Biochemist: Which surface of the target does the binder cover? The target is an ABC transporter ATP-binding protein from Thermoproteus, possibly just one domain of it.

Target sequence: MGEHHRPQFPPASLDQVAGLVRVLYAMGGRVDAYKVDEEVEIDLGDLSLAIEAAKALGLVEAEQGDLQLTELGRSWAVGDLDDVKGELGQRLAEMSPFAELLKALRERGEVELKEVEELLCSSGYCDEAAIRRLINWGVRLRLFEVTPDDKVLPAERPKQK

Starting binder, an 86-residue minibinder: SVEERREKLKKQLEELLNNKDLSEDEAFVFAKIPISHFFKQLLKAAIKSGKYSEEEILEIRKEFDKKRDEYNKEFEEKLKKKRANQ

Structural biologist: It covers a hydrophobic patch formed by the target's Ala33, Leu44, Leu47 and Ile51, an acidic rim including Asp32, Asp37, Glu38 and Glu41, and the strands and turn from Ala62 to Leu67. The binder's second helix makes most of the contacts. All structures and binding outcomes here are predicted by computer, not measured.

Biochemist: What happens with E7K and Q12R, in the binder's first helix?

Structural biologist: Glu7 has no lasting contact, and Gln12 only grazes the target's Leu44. The pair is predicted to impair binding severely, leaving no reliable pose. Such sparse contacts don't explain the loss, and the starting design remains the template.

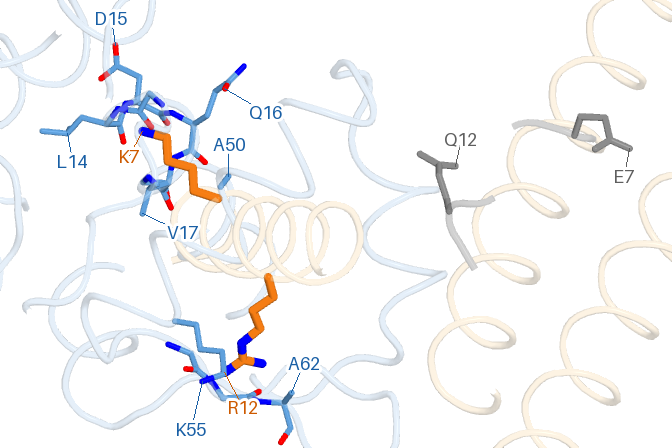
E7K and Q12R with target residues including Ala50 and Lys55, old side chains in gray, new ones in orange and the target's in blue. Dashes in these pictures mark polar contacts in a single prediction; the text counts only contacts that most of the models share.

Biochemist: And D25N with I33L?

Structural biologist: In the second helix, Asp25 lies against the target's Ala62 and Glu63 and hydrogen-bonds to its Gln64 backbone, while Ile33 fills the hydrophobic patch. This design comes out far behind in the prediction, with its placement uncertain. Leucine's different branching may fit the patch poorly, or the lost charge may matter.

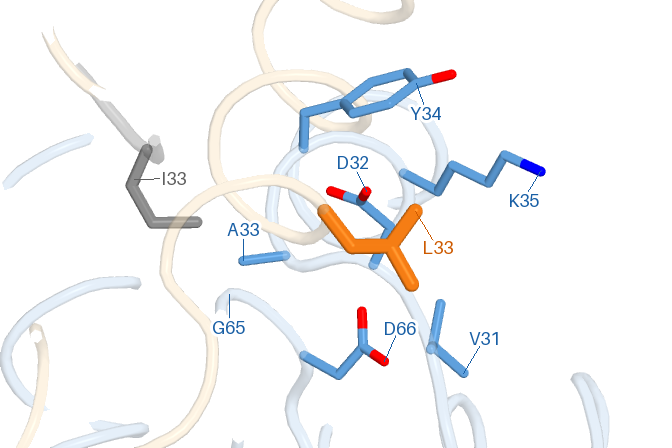
I33L with the target's Asp32, Ala33 and Tyr34.

Biochemist: What about F28M and V29I?

Structural biologist: Phe28 rests on the target's Gln64 and Gly65, and Val29 on its Ala62 and Gly65 through Leu67. The mutations are computed to be highly unfavorable, and no convincing complex forms. An extra methyl could crowd the strands, or the turn may need phenylalanine's shape.

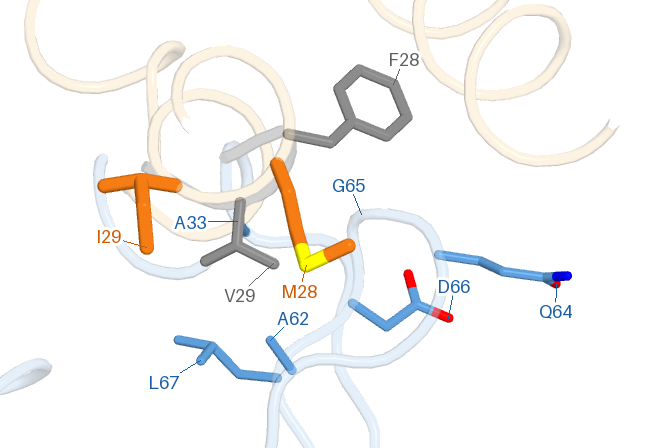
F28M and V29I with the target's Ala62, Gln64, Gly65 and Leu67.

Biochemist: How do S36M and R68V fare?

Structural biologist: Both original residues touch the target's Tyr34. Ser36 also hydrogen-bonds to its Asp37, and Arg68, from the third helix, forms a salt bridge with its Glu38. The design is predicted to bind much more weakly, without a clear orientation. Plausibly the acidic rim misses its polar partners.

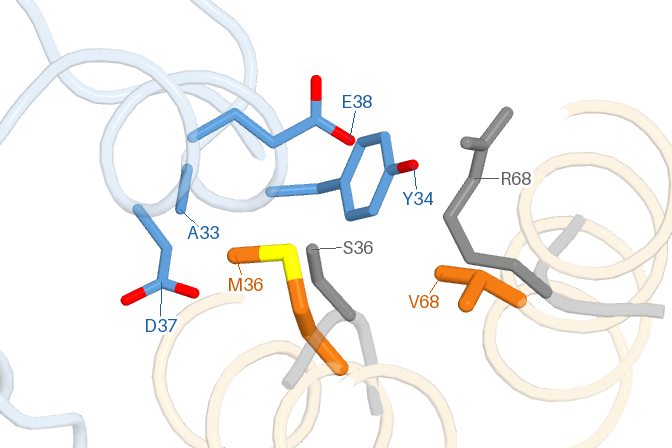
S36M and R68V with the target's Tyr34, Asp37 and Glu38.

Biochemist: Suppose we take F28S and K40V.

Structural biologist: Phe28 covers the target's turn, while Lys40 engages both the charge and the backbone of the target's Asp37. In the prediction, this pair falls far behind and has no dependable pose. Serine covers little surface and valine cannot form a salt bridge, so either could be responsible.

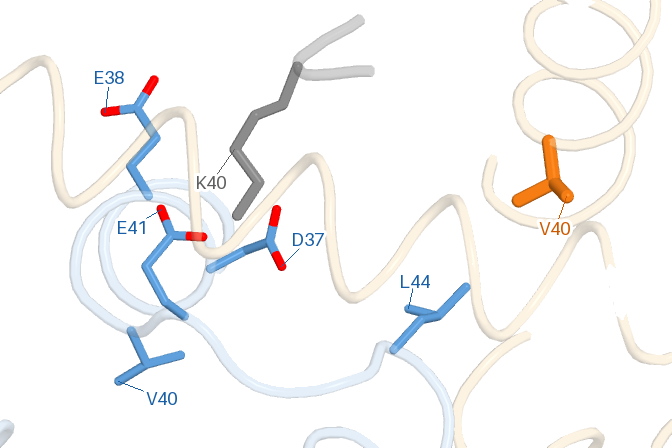
K40V with the target's Asp37, Val40 and Glu41.

Biochemist: What do K32L and H37L do?

Structural biologist: The binder's Lys32 pairs with the target's Asp32 and lies along its Ala33 and Gly65. The binder's His37 touches the target's Leu44 and hydrogen-bonds through its own backbone to the target's Asp37. The two leucines are predicted to impair binding greatly, and the docking is unresolved. Losing the salt bridge is one possible cause.

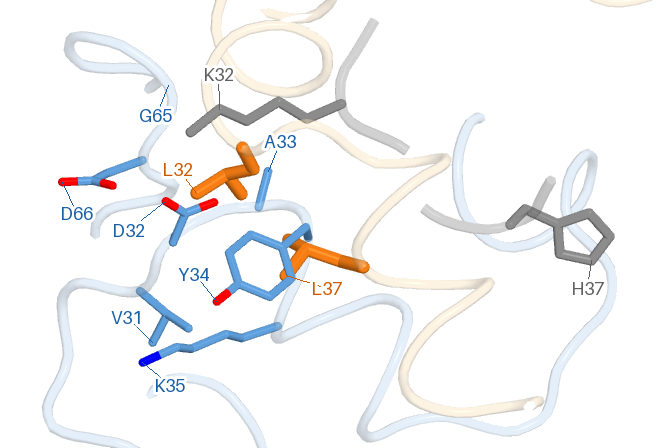
K32L and H37L with the target's Asp32, Ala33 and Gly65.

Biochemist: And F28N alongside R68I?

Structural biologist: These replace the ring on the target's Gly65 and the charge facing its Glu38. The combination is computed to be strongly unfavorable, with no trustworthy pose. Asparagine offers less nonpolar surface and isoleucine no charge, which may loosen two separate parts of the interface.

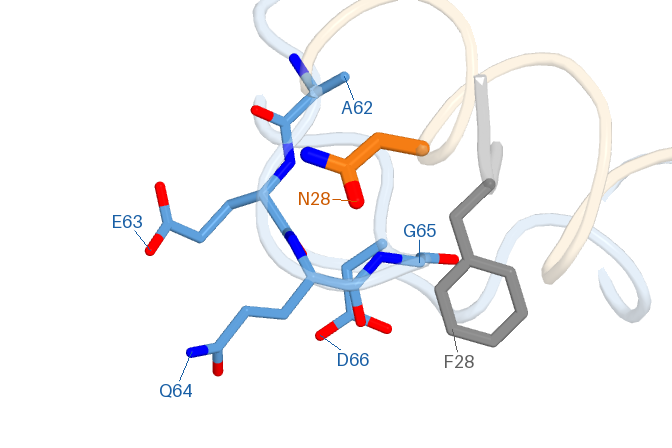
F28N with the target's Glu63, Gln64 and Gly65.

Biochemist: How about F28W with K32L?

Structural biologist: Phe28 and Lys32 both touch the target's Gly65, and the lysine also pairs with its Asp32. Much weaker binding is predicted, and the binder finds no definite position. Aromatic character alone may not suffice at the turn, although K32L could account for the whole loss.

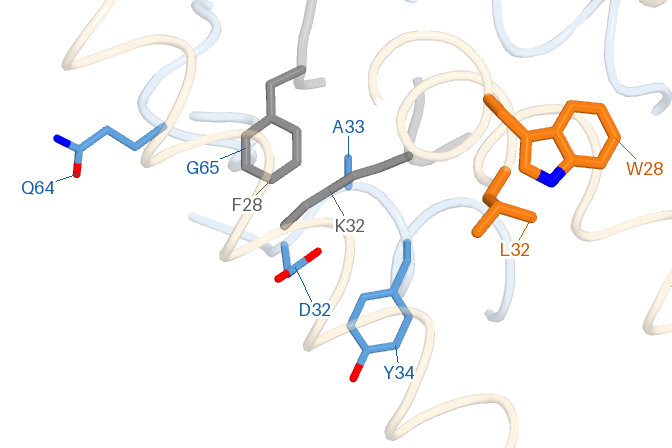
F28W and K32L with the target's Asp32, Gln64 and Gly65.

Biochemist: What follows from K32V and R68M?

Structural biologist: Lys32 and Arg68 form salt bridges with the target's Asp32 and Glu38, respectively. The design comes out a long way behind in the prediction, lacking a credible pose. Removing two positive charges probably makes it a poorer match for this acidic surface.

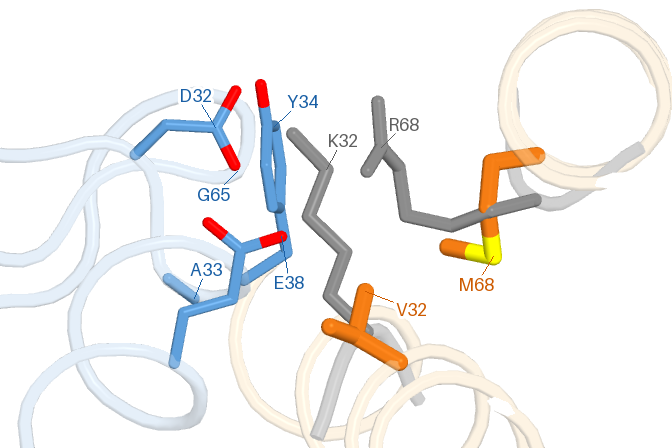
K32V and R68M with the target's Asp32, Tyr34 and Glu38.

Biochemist: And if R68M comes with D25Y?

Structural biologist: Asp25 hydrogen-bonds to the target's Gln64 backbone, and Arg68 reaches its Tyr34 and Glu38. This pairing is predicted to impair binding heavily, leaving the arrangement in doubt. Tyrosine may not reproduce aspartate's hydrogen bond, and methionine keeps much of arginine's reach but none of its charge.

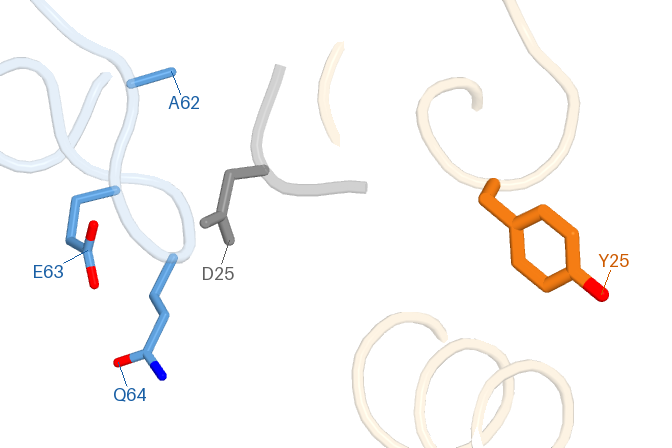
D25Y with the target's Ala62, Glu63 and Gln64.

Biochemist: What about H37Y and K44R?

Structural biologist: His37 sits against the target's Leu44 and Asp37, and the binder's Lys44 forms a salt bridge with the target's Glu41. The mutations are computed to be very unfavorable, and no pose is well supported. Since arginine keeps the charge, I suspect the tyrosine's fit, but neither mutation appears alone.

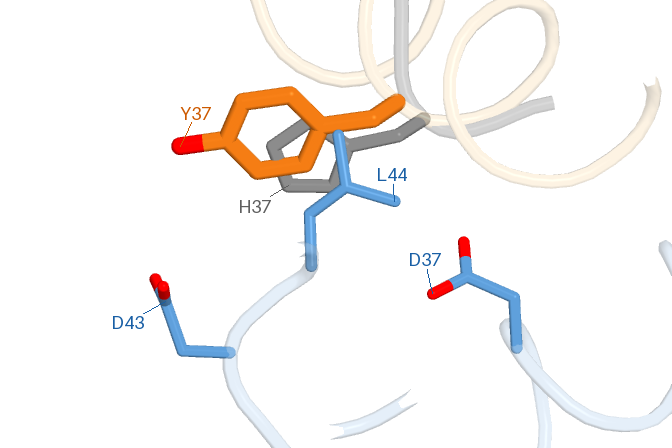
H37Y with the target's Asp37, Asp43 and Leu44.

Biochemist: How does E26D with H37S compare?

Structural biologist: Glu26 lies against the target's Lys55 in a salt bridge, and His37 covers part of its Leu44. The design is predicted to bind far more weakly, with no settled geometry. Aspartate may fall short of the lysine, and serine may lack histidine's fit against the leucine.

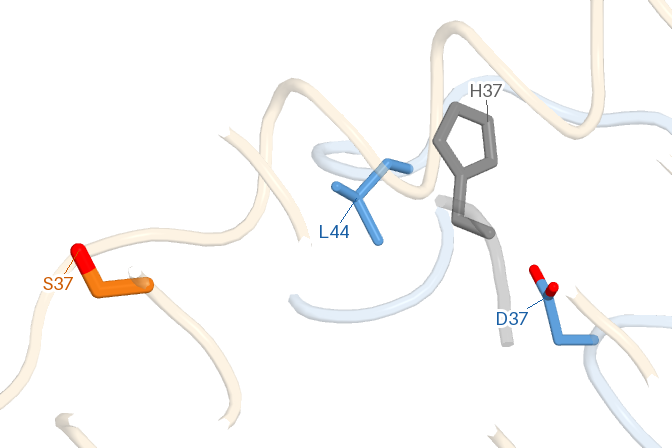
H37S with the target's Asp37 and Leu44.

Biochemist: What happens with E14D and F30L?

Structural biologist: Glu14, in the first helix, makes no persistent contact, while Phe30, in the second, leans on the target's Ile51 and Glu52. The pair is predicted to improve binding, and both mutations enter the template. Asp14 stays out of contact, Leu30 keeps the same partners, and the binder's Lys32 gains a hydrogen bond to the target's Gly65 backbone. The smaller leucine may let the helix seat better, though a contribution from E14D can't be excluded.

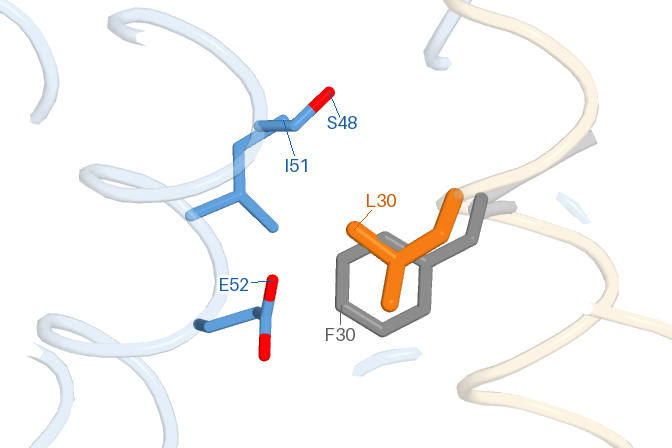
F30L with the target's Ser48, Ile51 and Glu52.

Biochemist: And K32Y with S36Y on that template?

Structural biologist: Lys32 holds the target's Asp32 and Gly65 and touches its Ala33, while Ser36 nestles against its Tyr34 and Asp37. This design lands far behind the template in the prediction, without a reliable pose. Two bulky rings may crowd the rim, and a salt bridge is given up.

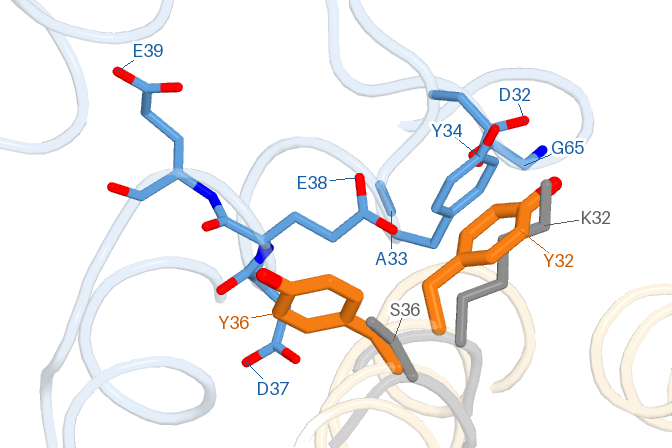
K32Y and S36Y with the target's Asp32, Tyr34, Asp37 and Gly65.

Biochemist: What about Q12R with P34A?

Structural biologist: Gln12 brushes the target's Leu44, and Pro34, midway along the second helix, rests on that same leucine. The design is predicted to bind much more tightly and becomes the template. The binder's Ala34 keeps the Leu44 contact, while Arg12 just reaches the target's Ser48. Alanine restores a backbone NH that proline lacks, which probably steadies the helix. Q12R also appeared in a design that fell far behind, so P34A seems the likelier cause, but it isn't isolated.

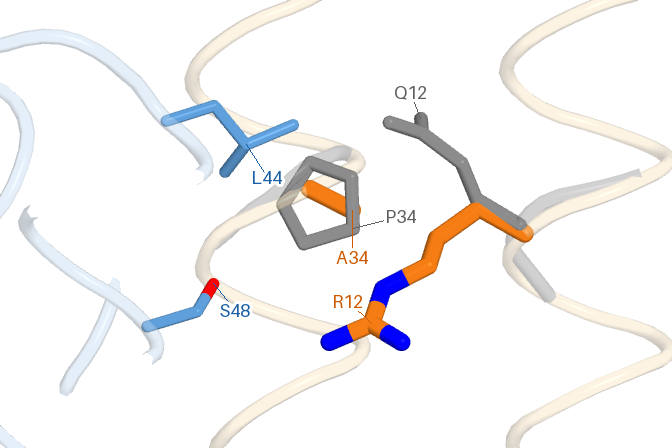
Q12R and P34A with the target's Leu44 and Ser48.

Biochemist: How do K32A and H37F turn out?

Structural biologist: Lys32 contacts the target's Asp32, Ala33 and Gly65, and His37 its Asp37 and Leu44. The pair is computed to be deeply unfavorable, with no clear docking, so the template stays. Alanine cannot keep the salt bridge, and phenylalanine may not fit where the smaller, polar histidine does.

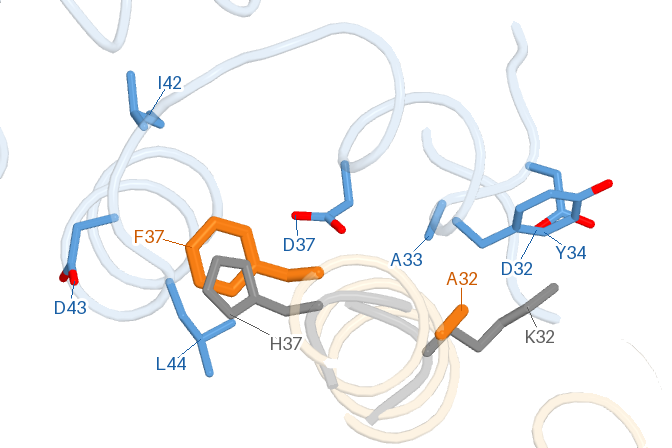
K32A and H37F with the target's Asp32, Ala33, Asp37 and Leu44.

Biochemist: Which design is best overall?

Structural biologist: The one carrying Q12R, E14D, F30L and P34A, which comes out far ahead of the start in the prediction and has a confidently modelled interface.

Final sequence: SVEERREKLKKRLDELLNNKDLSEDEAFVLAKIAISHFFKQLLKAAIKSGKYSEEEILEIRKEFDKKRDEYNKEFEEKLKKKRANQ

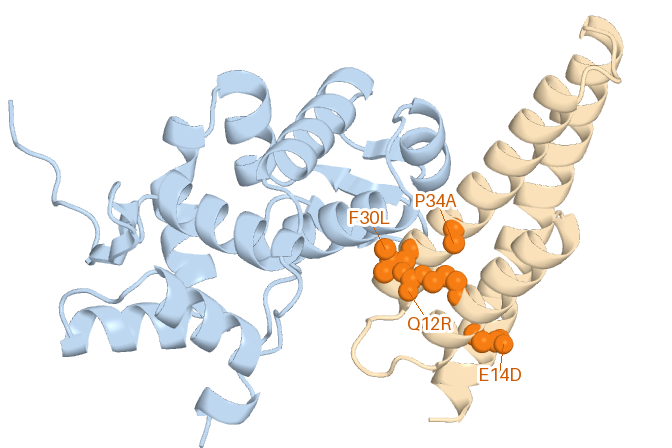
The final complex, with the target pale blue, the binder pale orange and side chains that differ from the start as orange spheres.

Biochemist: So what does this target want from a binder?

Structural biologist: The predictions favor a proline-free contact helix with aliphatic side chains toward the target's hydrophobic patch: Leu30 on Ile51, Ile33 in the center and Ala34 on Leu44. Beside it, the binder's Asp25, Phe28 and Val29 fit the target's strands and turn, and its His37 lies against Leu44.

They also favor complementary partners around the rim. The binder's Lys32, Lys40, Lys44 and Arg68 meet the target's Asp32, Asp37, Glu41 and Glu38, respectively. Its small Ser36 hydrogen-bonds to the target's Asp37, and its Glu26 pairs with the target's Lys55.

Avoid trading those positive charges for uncharged side chains, enlarging Ser36, or replacing Asp25, Phe28 or His37, since every design that did so is predicted to bind far more weakly. The mutations all came in pairs, so each single position's preference remains an inference.